Engineer: Which surface of the target does this 91-residue minibinder cover? The target is phosphoribosyl-ATP pyrophosphatase from Vesicomyosocius okutanii.

Target sequence: MDEILIKLEQILEQRKSAKADKSYVSSLYNKGTDEILKKISEESAEVIMATKDGSNDKIIYEIADLWFHTLVLLRFKKIKVEQITNELSRRFGLSGLKEKANRNN

Starting binder: SKEEDEIIFRLLAQQLKNTFAFIEDLIKRGGKLKQNREIIVDLAKLAKKIVKFMKKIAKEHDDTSKDDFLKSSEDKIKYLLKKLDDALKSQ

Computed backbone of the complex, before any changes:
């Protein structure tokens, strides 16, 4: 799991320096934060709509596209993927304590 | 199910509200207005797509209680595109 996210982060970093007319990712960086946020907005809506009318394959496609653009945002803001996975691990600890309390009830 | 579709409608309504707020912010930041024009047009297209999908859900359930919201949302899209055009002319 972490290895695929780290590899994607490295690819996105490499494409940061590519010419904008030669790479989709480089064109997003050139346009800046508002374009990236627009993409996240679009894909978030597509996920919701795919849940109603889409196949499982379409749901997977739209979620992957949403995740991809959130990774683009992280690289644009110089936030490492490890900071996100550390935050999720912190919440898992809290979720584990809550789950234990529910069992004792 | 009808309950699941009501949740989806509410989530899409929130996305629509957020899209409108995003368009309004981009217009207010006038110094990048020419650069932001394409982004605003794309967000307006997104808003139109969301409204179309919400109309489909409402129609599936013969739910006319959503008609005023959907009409107001269409009017908001037109208003924001006109606001963009007016802002571009005043530069």
């Amino acid at each position: 799991m972490d290895e695929i996210l780290i590899k994607l982060e490295q690819i996105l970093e490499q494409r940061k320096s590519a010419k904008a007319d030669k790479s989709y990712v480089s064109s997003l960086y050139n346009k800046g934060t508002d374009e990236i946020l627009k993409k996240i907005s679009e894909e978030s809506a597509e996920v919701i709509m795919a849940t109603k009318d889409g196949s499982n394959d379409k749901i997977i496609y739209e979620i992957a596209d949403l995740w991809f653009h959130t990774l683009v945002l992280l690289r644009f803001k110089k936030i490492k993927v490890e900071q996100i996975t550390n935050e999720l691990s912190r919440r898992f600890g809290l979720s584990g304590l809550k789950e234990k309390a529910n069992r004792n009830n | 199910s009808k309950e699941e579709d009501e949740i989806i409608f509410r989530l899409l309504a929130q996305q629509l509200k957020n899209t409108f707020a995003f368009i309004e912010d981009l217009i207010k930041r006038g110094g990048k207005l020419k650069q932001n024009r394409e982004i605003i047009v794309d967000l307006a297209k997104l808003a139109k797509k969301i409204v179309k999908f919400m109309k489909k859900i409402a129609k599936e359930h013969d739910d006319t209680s959503k008609d005023d919201f959907l009409k107001s949302s269409e009017d908001k899209i037109k208003y924001l595109l006109k606001k963009l055009d007016d802002a571009l002319k005043s530069q």

Analyst: Two binder helices cover a helical stretch of the target. There, the target's nonpolar Ala45, Ile48 and Met49 lie between charged groups: Asp34, Lys38 and Glu42 toward one end, Lys52 and Asp53 toward the other. Every structure and binding effect here is computed, not measured. Each mutant is made from, and compared with, the best design so far, called the template.

Engineer: True or false: I8Y, F22H and L26I would cost the binder some predicted binding.

Analyst: False; it gains predicted binding and becomes the template. Tyr8 keeps the contact with target Lys52 and adds Thr51. His22 gives up target Lys38 but hydrogen-bonds to Asp34, which Ile26 touches as leucine did. A polar ring plausibly suits that carboxylate, though no mutation can be credited alone.

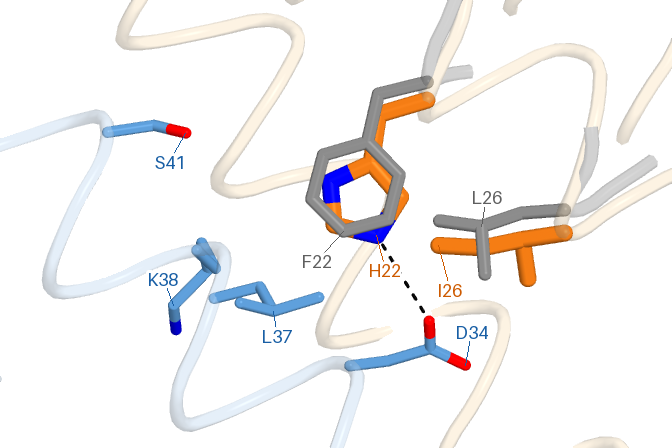
F22H and L26I near target Asp34, Leu37 and Lys38, with old side chains gray, new ones orange and target residues blue. Each close-up shows one of several predicted models, with close polar atoms joined by dashes; only those that persist from model to model count as bonds in the text.

Engineer: Is the L12M, E38S, F53I mutant likely to gain or lose affinity?

Analyst: Likely to lose it. Phe53 spans target Met49, Lys52 and Asp53, whereas Ile53 reaches only Met49. Met12 loses target Met49, and the salt bridges to target Lys31 and Asp53 disappear.

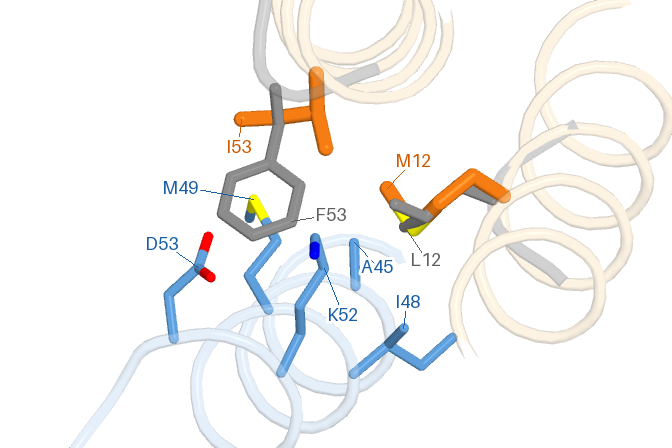
F53I and L12M near target Ile48, Met49, Lys52 and Asp53.

Engineer: Would Y8F with L12F strengthen the binder's grip?

Analyst: No, predicted binding stays roughly level, so the template stands. Phe8 adds target Ile48 and Phe12 keeps leucine's partners, while binder Gln15 loses its hydrogen bond to target Ser44. The tyrosine hydroxyl appears dispensable.

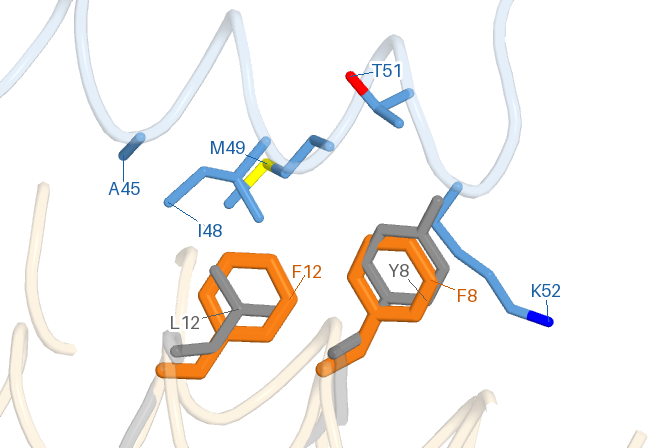
Y8F and L12F beside target Ile48, Met49, Thr51 and Lys52.

Engineer: True or false: Y8Q, R29N and I39Y would reduce binding.

Analyst: True, the predicted loss is large. In the template, Tyr8 rests on target Thr51 and Lys52, Arg29 pairs with target Asp34, and Ile39 meets target Asp34 and Glu35. The mutant cannot be placed reliably, so its contacts offer no explanation.

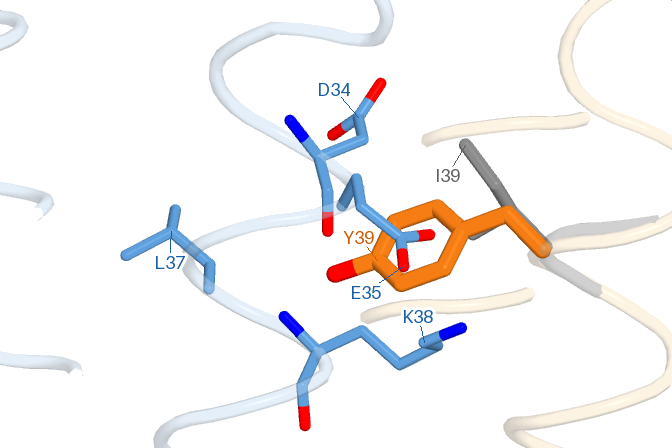
I39Y, overlaid on the template's pose, near target Asp34, Glu35 and Lys38.

Engineer: Assess which way affinity should move with Y8E, Q35Y and E60Q.

Analyst: It is expected to fall. Glu8 trades target Thr51 for Ile48, putting a charge beside a nonpolar side chain, which may be costly. Gln60 loses glutamate's salt bridge to target Lys52, and Tyr35 finds no lasting partner.

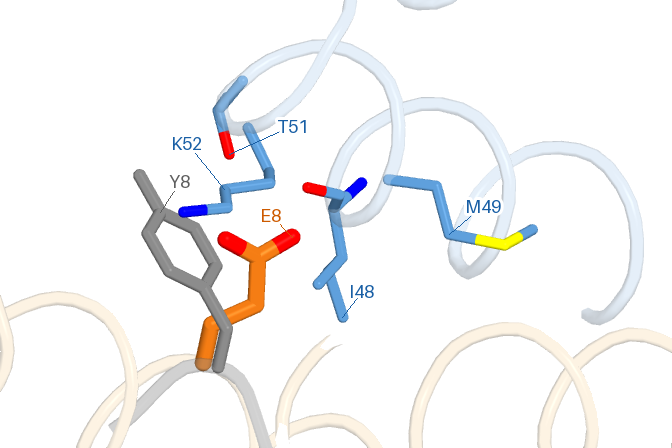
Y8E beside target Ile48, Thr51 and Lys52.

Engineer: Would L43R, L46F and F53L tighten the hold?

Analyst: No, they greatly weaken the modelled hold. Arg43 adds a hydrogen bond to target Ser41 and a salt bridge to Glu42, and Phe46 shifts from target Ser41 to Ala45. But Leu53 loses target Lys52 and Asp53, and binder Lys49, Ile50 and Lys56 lose contacts too, perhaps outweighing the new bonds.

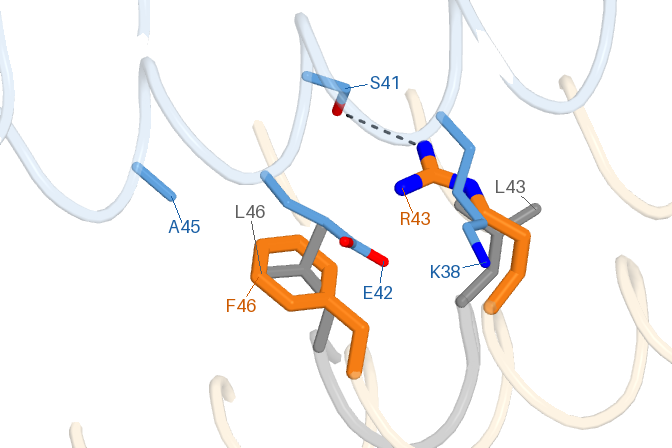
L46F and L43R near target Lys38, Ser41, Glu42 and Ala45.

Engineer: True or false: L11Q, Q35L and L43A would sacrifice binding.

Analyst: True, much of the predicted binding goes. Ala43 scarcely reaches target Lys38, which leucine lay against, and Gln11 sets a polar amide by target Ile48. Leu35 gains target Lys31, but the hydrogen bonds from binder Gln15 and His22 vanish.

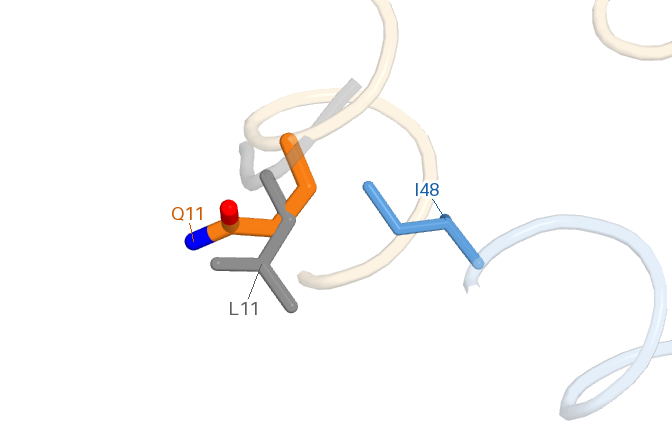
L11Q beside target Ile48.

Engineer: Is affinity likely to rise or fall with Y8M, L12N and Q35M?

Analyst: Likely to fall. Met8 adds target Ile48 and Met35 reaches target Lys31, yet Asn12 only grazes target Ile48 and Met49. A short polar side chain probably covers that hydrophobic pair less well than leucine.

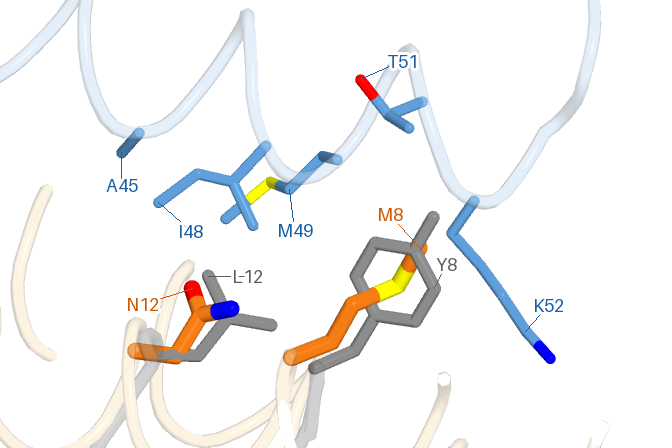
Y8M and L12N near target Ile48, Met49 and Lys52.

Engineer: Would I26K with F53L strengthen binding?

Analyst: No, computed binding drops sharply. Lys26 adds a salt bridge to target Asp34, but Leu53 again keeps only target Met49. Losing the ring's reach over target Lys52 and Asp53 is a plausible cause.

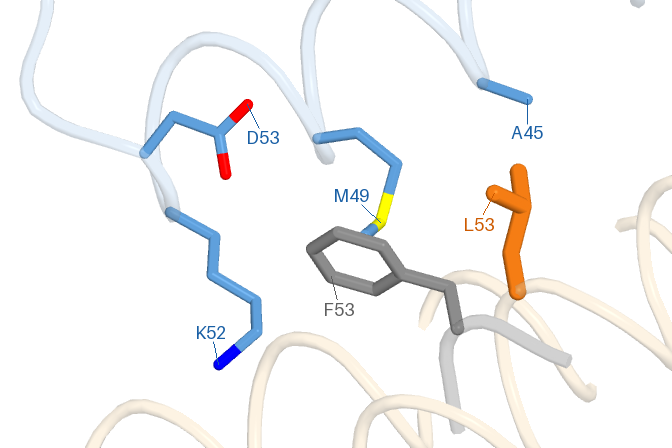
F53L beside target Met49, Lys52 and Asp53.

Engineer: True or false: F9Y and Q15V would cost some binding.

Analyst: False; predicted binding is retained, and the template stays. Binder position 9 has no stable target contact either way. Val15 gives up the hydrogen bond to target Ser44 and merely brushes Ile48, suggesting that bond is not essential.

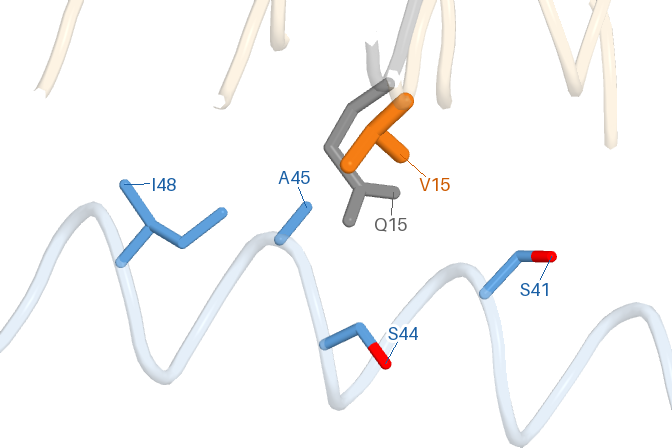
Q15V near target Ser41, Ser44, Ala45 and Ile48.

Engineer: Assess the likely affinity of the I39L, D42W mutant.

Analyst: Likely far lower. In the template, Ile39 touches target Asp34 and Glu35, and Asp42 forms a salt bridge with target Lys38. Tryptophan removes that charge and adds bulk, but the mutant's position is too uncertain to show what happens.

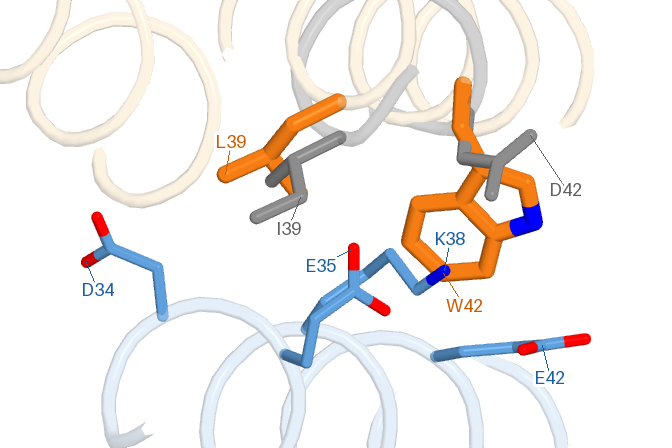
I39L and D42W with target Asp34, Glu35, Lys38 and Glu42.

Engineer: Would L11A with N36K improve the grip?

Analyst: Yes, predicted binding strengthens, and this becomes the template. Lys36 forms a salt bridge with target Asp34, where asparagine had no consistent contact, and the smaller Ala11 still touches target Ile48. Binder Ile39 regains target Lys38, while binder Gln15 loses its hydrogen bond. The new charge pair may explain the gain, though neither mutation appears alone.

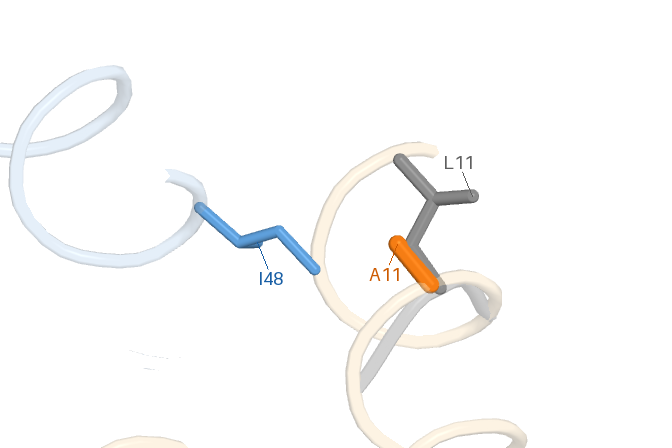
L11A beside target Ile48.

Engineer: True or false: H22M and I39L would weaken binding.

Analyst: True, predicted binding is lost. Met22 keeps target Leu37 but loses Asp34, hydrogen bond included, and Leu39 lets go of target Glu35. That fits a preference for a hydrogen-bond donor at binder position 22.

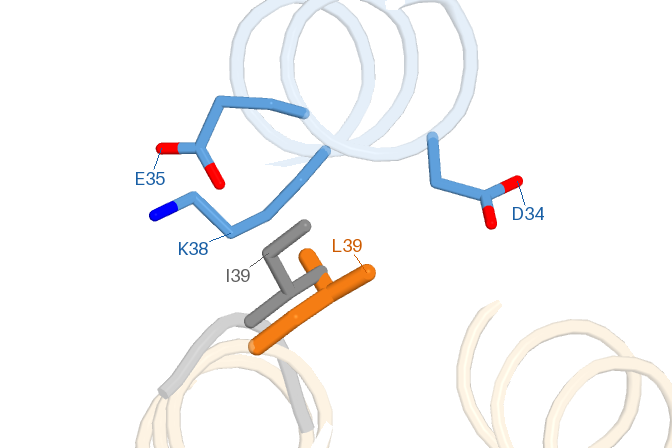
I39L near target Asp34, Glu35 and Lys38.

Engineer: Should D5H with D42Y gain or lose affinity?

Analyst: It is expected to lose a great deal. His5 drops the salt bridge to target Lys52. Tyr42 hydrogen-bonds to target Glu42 and removes a close pairing of negative charges, but forfeits the bridge to target Lys38. The bridges seem to matter more.

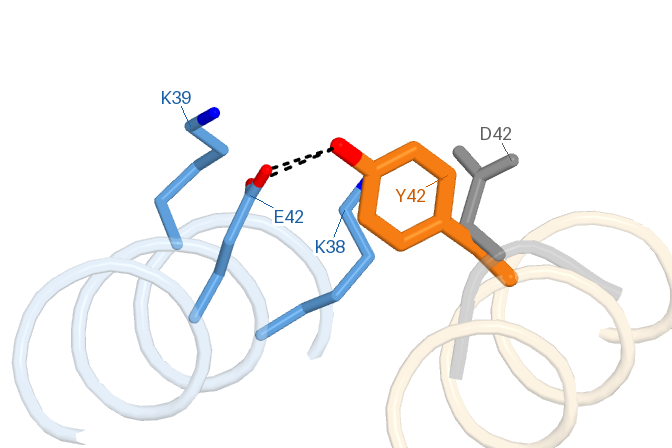
D42Y near target Lys38, Lys39 and Glu42.

Engineer: Would Y8H and Q15Y make the binder hold more firmly?

Analyst: No, the modelled hold is far weaker. His8 adds target Ile48 and Tyr15 adds target Ser44, both keeping the old partners. The contacts do not explain this loss.

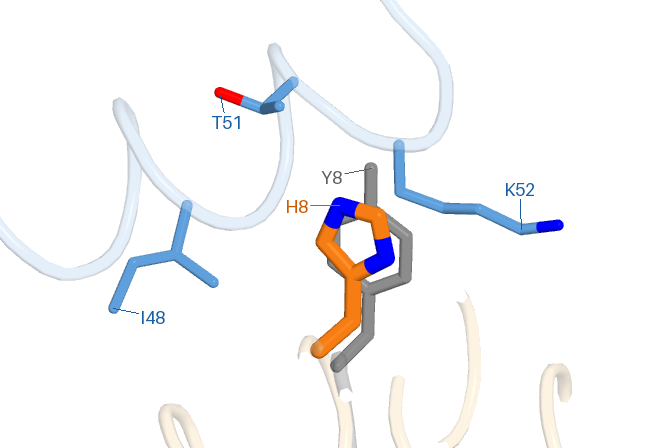
Y8H beside target Ile48, Thr51 and Lys52.

Engineer: True or false: Q15N with F53I would give up some binding.

Analyst: True, computed binding declines. Asn15 leaves target Ile48 for Ala45 and a hydrogen bond to the Ser41 backbone. Ile53 again loses target Lys52 and Asp53, and binder Lys56 loses its bridge to that aspartate.

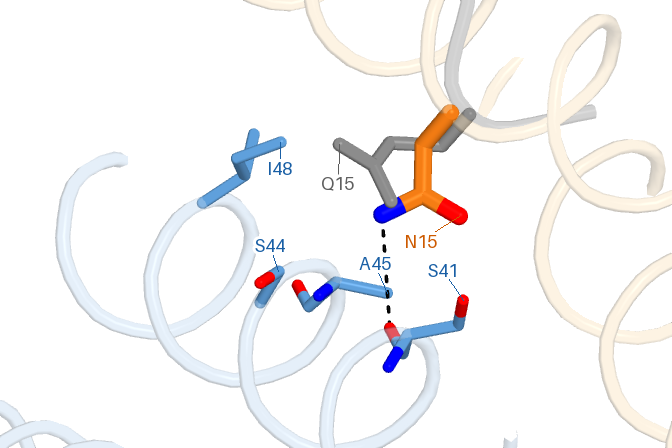
Q15N near target Ser41, Ala45 and Ile48.

Engineer: Assess how Y8D, E38Q and D42G would affect affinity.

Analyst: A large loss is predicted. Asp8 hardly reaches target Lys52 and misses Thr51, while Gly42 has no side chain to pair with target Lys38. Binder Glu38 only skims target Lys31 in the template, so its replacement probably matters less.

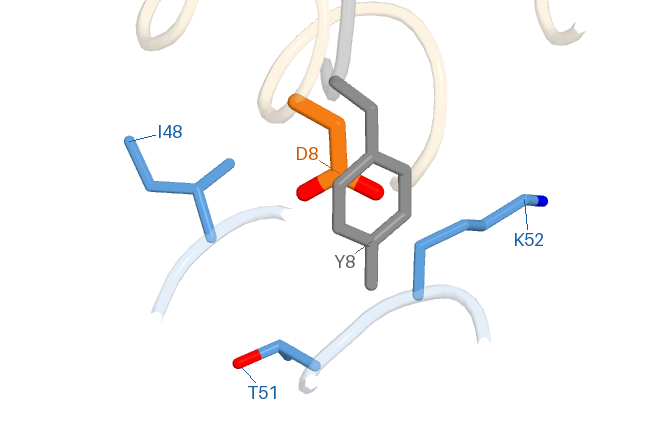
Y8D beside target Ile48, Thr51 and Lys52.

Engineer: Would Y8Q, D42N and L43I strengthen the grip?

Analyst: No, the predicted grip is much weaker. Gln8 loses target Thr51. Asn42 and Ile43 still touch target Lys38, but the salt bridge is gone. Asparagine is about aspartate's size, which hints that charge matters there, though the other mutations may contribute.

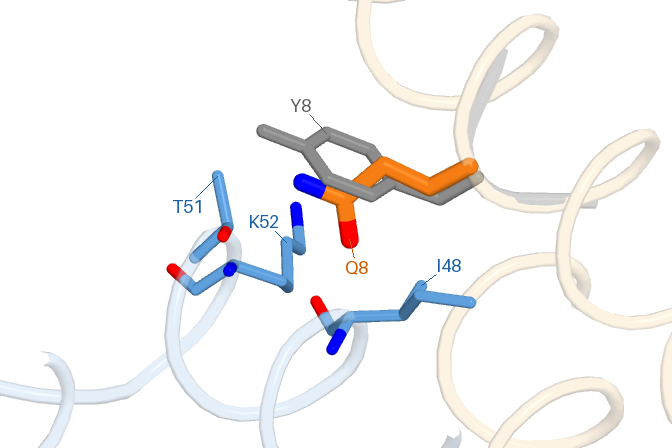
Y8Q beside target Ile48, Thr51 and Lys52.

Engineer: Which design comes out best overall?

Analyst: The template carrying I8Y, L11A, F22H, L26I and N36K. It is predicted to bind far better than the start, with a confidently modelled interface.

Final binder: SKEEDEIYFRALAQQLKNTFAHIEDIIKRGGKLKQKREIIVDLAKLAKKIVKFMKKIAKEHDDTSKDDFLKSSEDKIKYLLKKLDDALKSQ

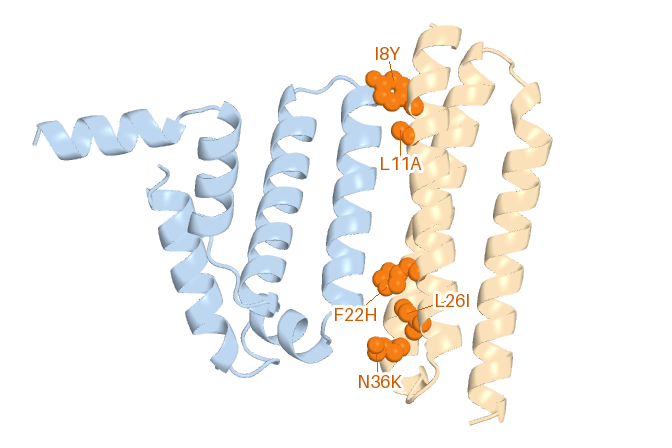
The final complex, with the target pale blue, the binder pale orange and side chains that differ from the start as orange spheres.

Engineer: What does this target want from a binder?

Analyst: Because the mutations come in groups, each preference is an inference. Around target Ile48, Met49 and Lys52, the predictions favor broad nonpolar cover: tyrosine or phenylalanine at binder position 8, leucine or phenylalanine at 12, and phenylalanine at 53. Binder Asp5 and Lys56 border that patch with salt bridges.

At the other end, they favor complementary charge and hydrogen bonding. Target Lys38 takes binder Asp42, with Ile39 and Leu43 alongside, and target Asp34 takes binder His22, Arg29 and Lys36. Binder positions 11 and 15 tolerate alanine and valine, respectively.

The predictions disfavor polar or charged replacements for Tyr8 or Leu12, aliphatic substitutes for Phe53, changes to Leu43 and removing the charge of Asp42, even when the mutant gains contacts elsewhere.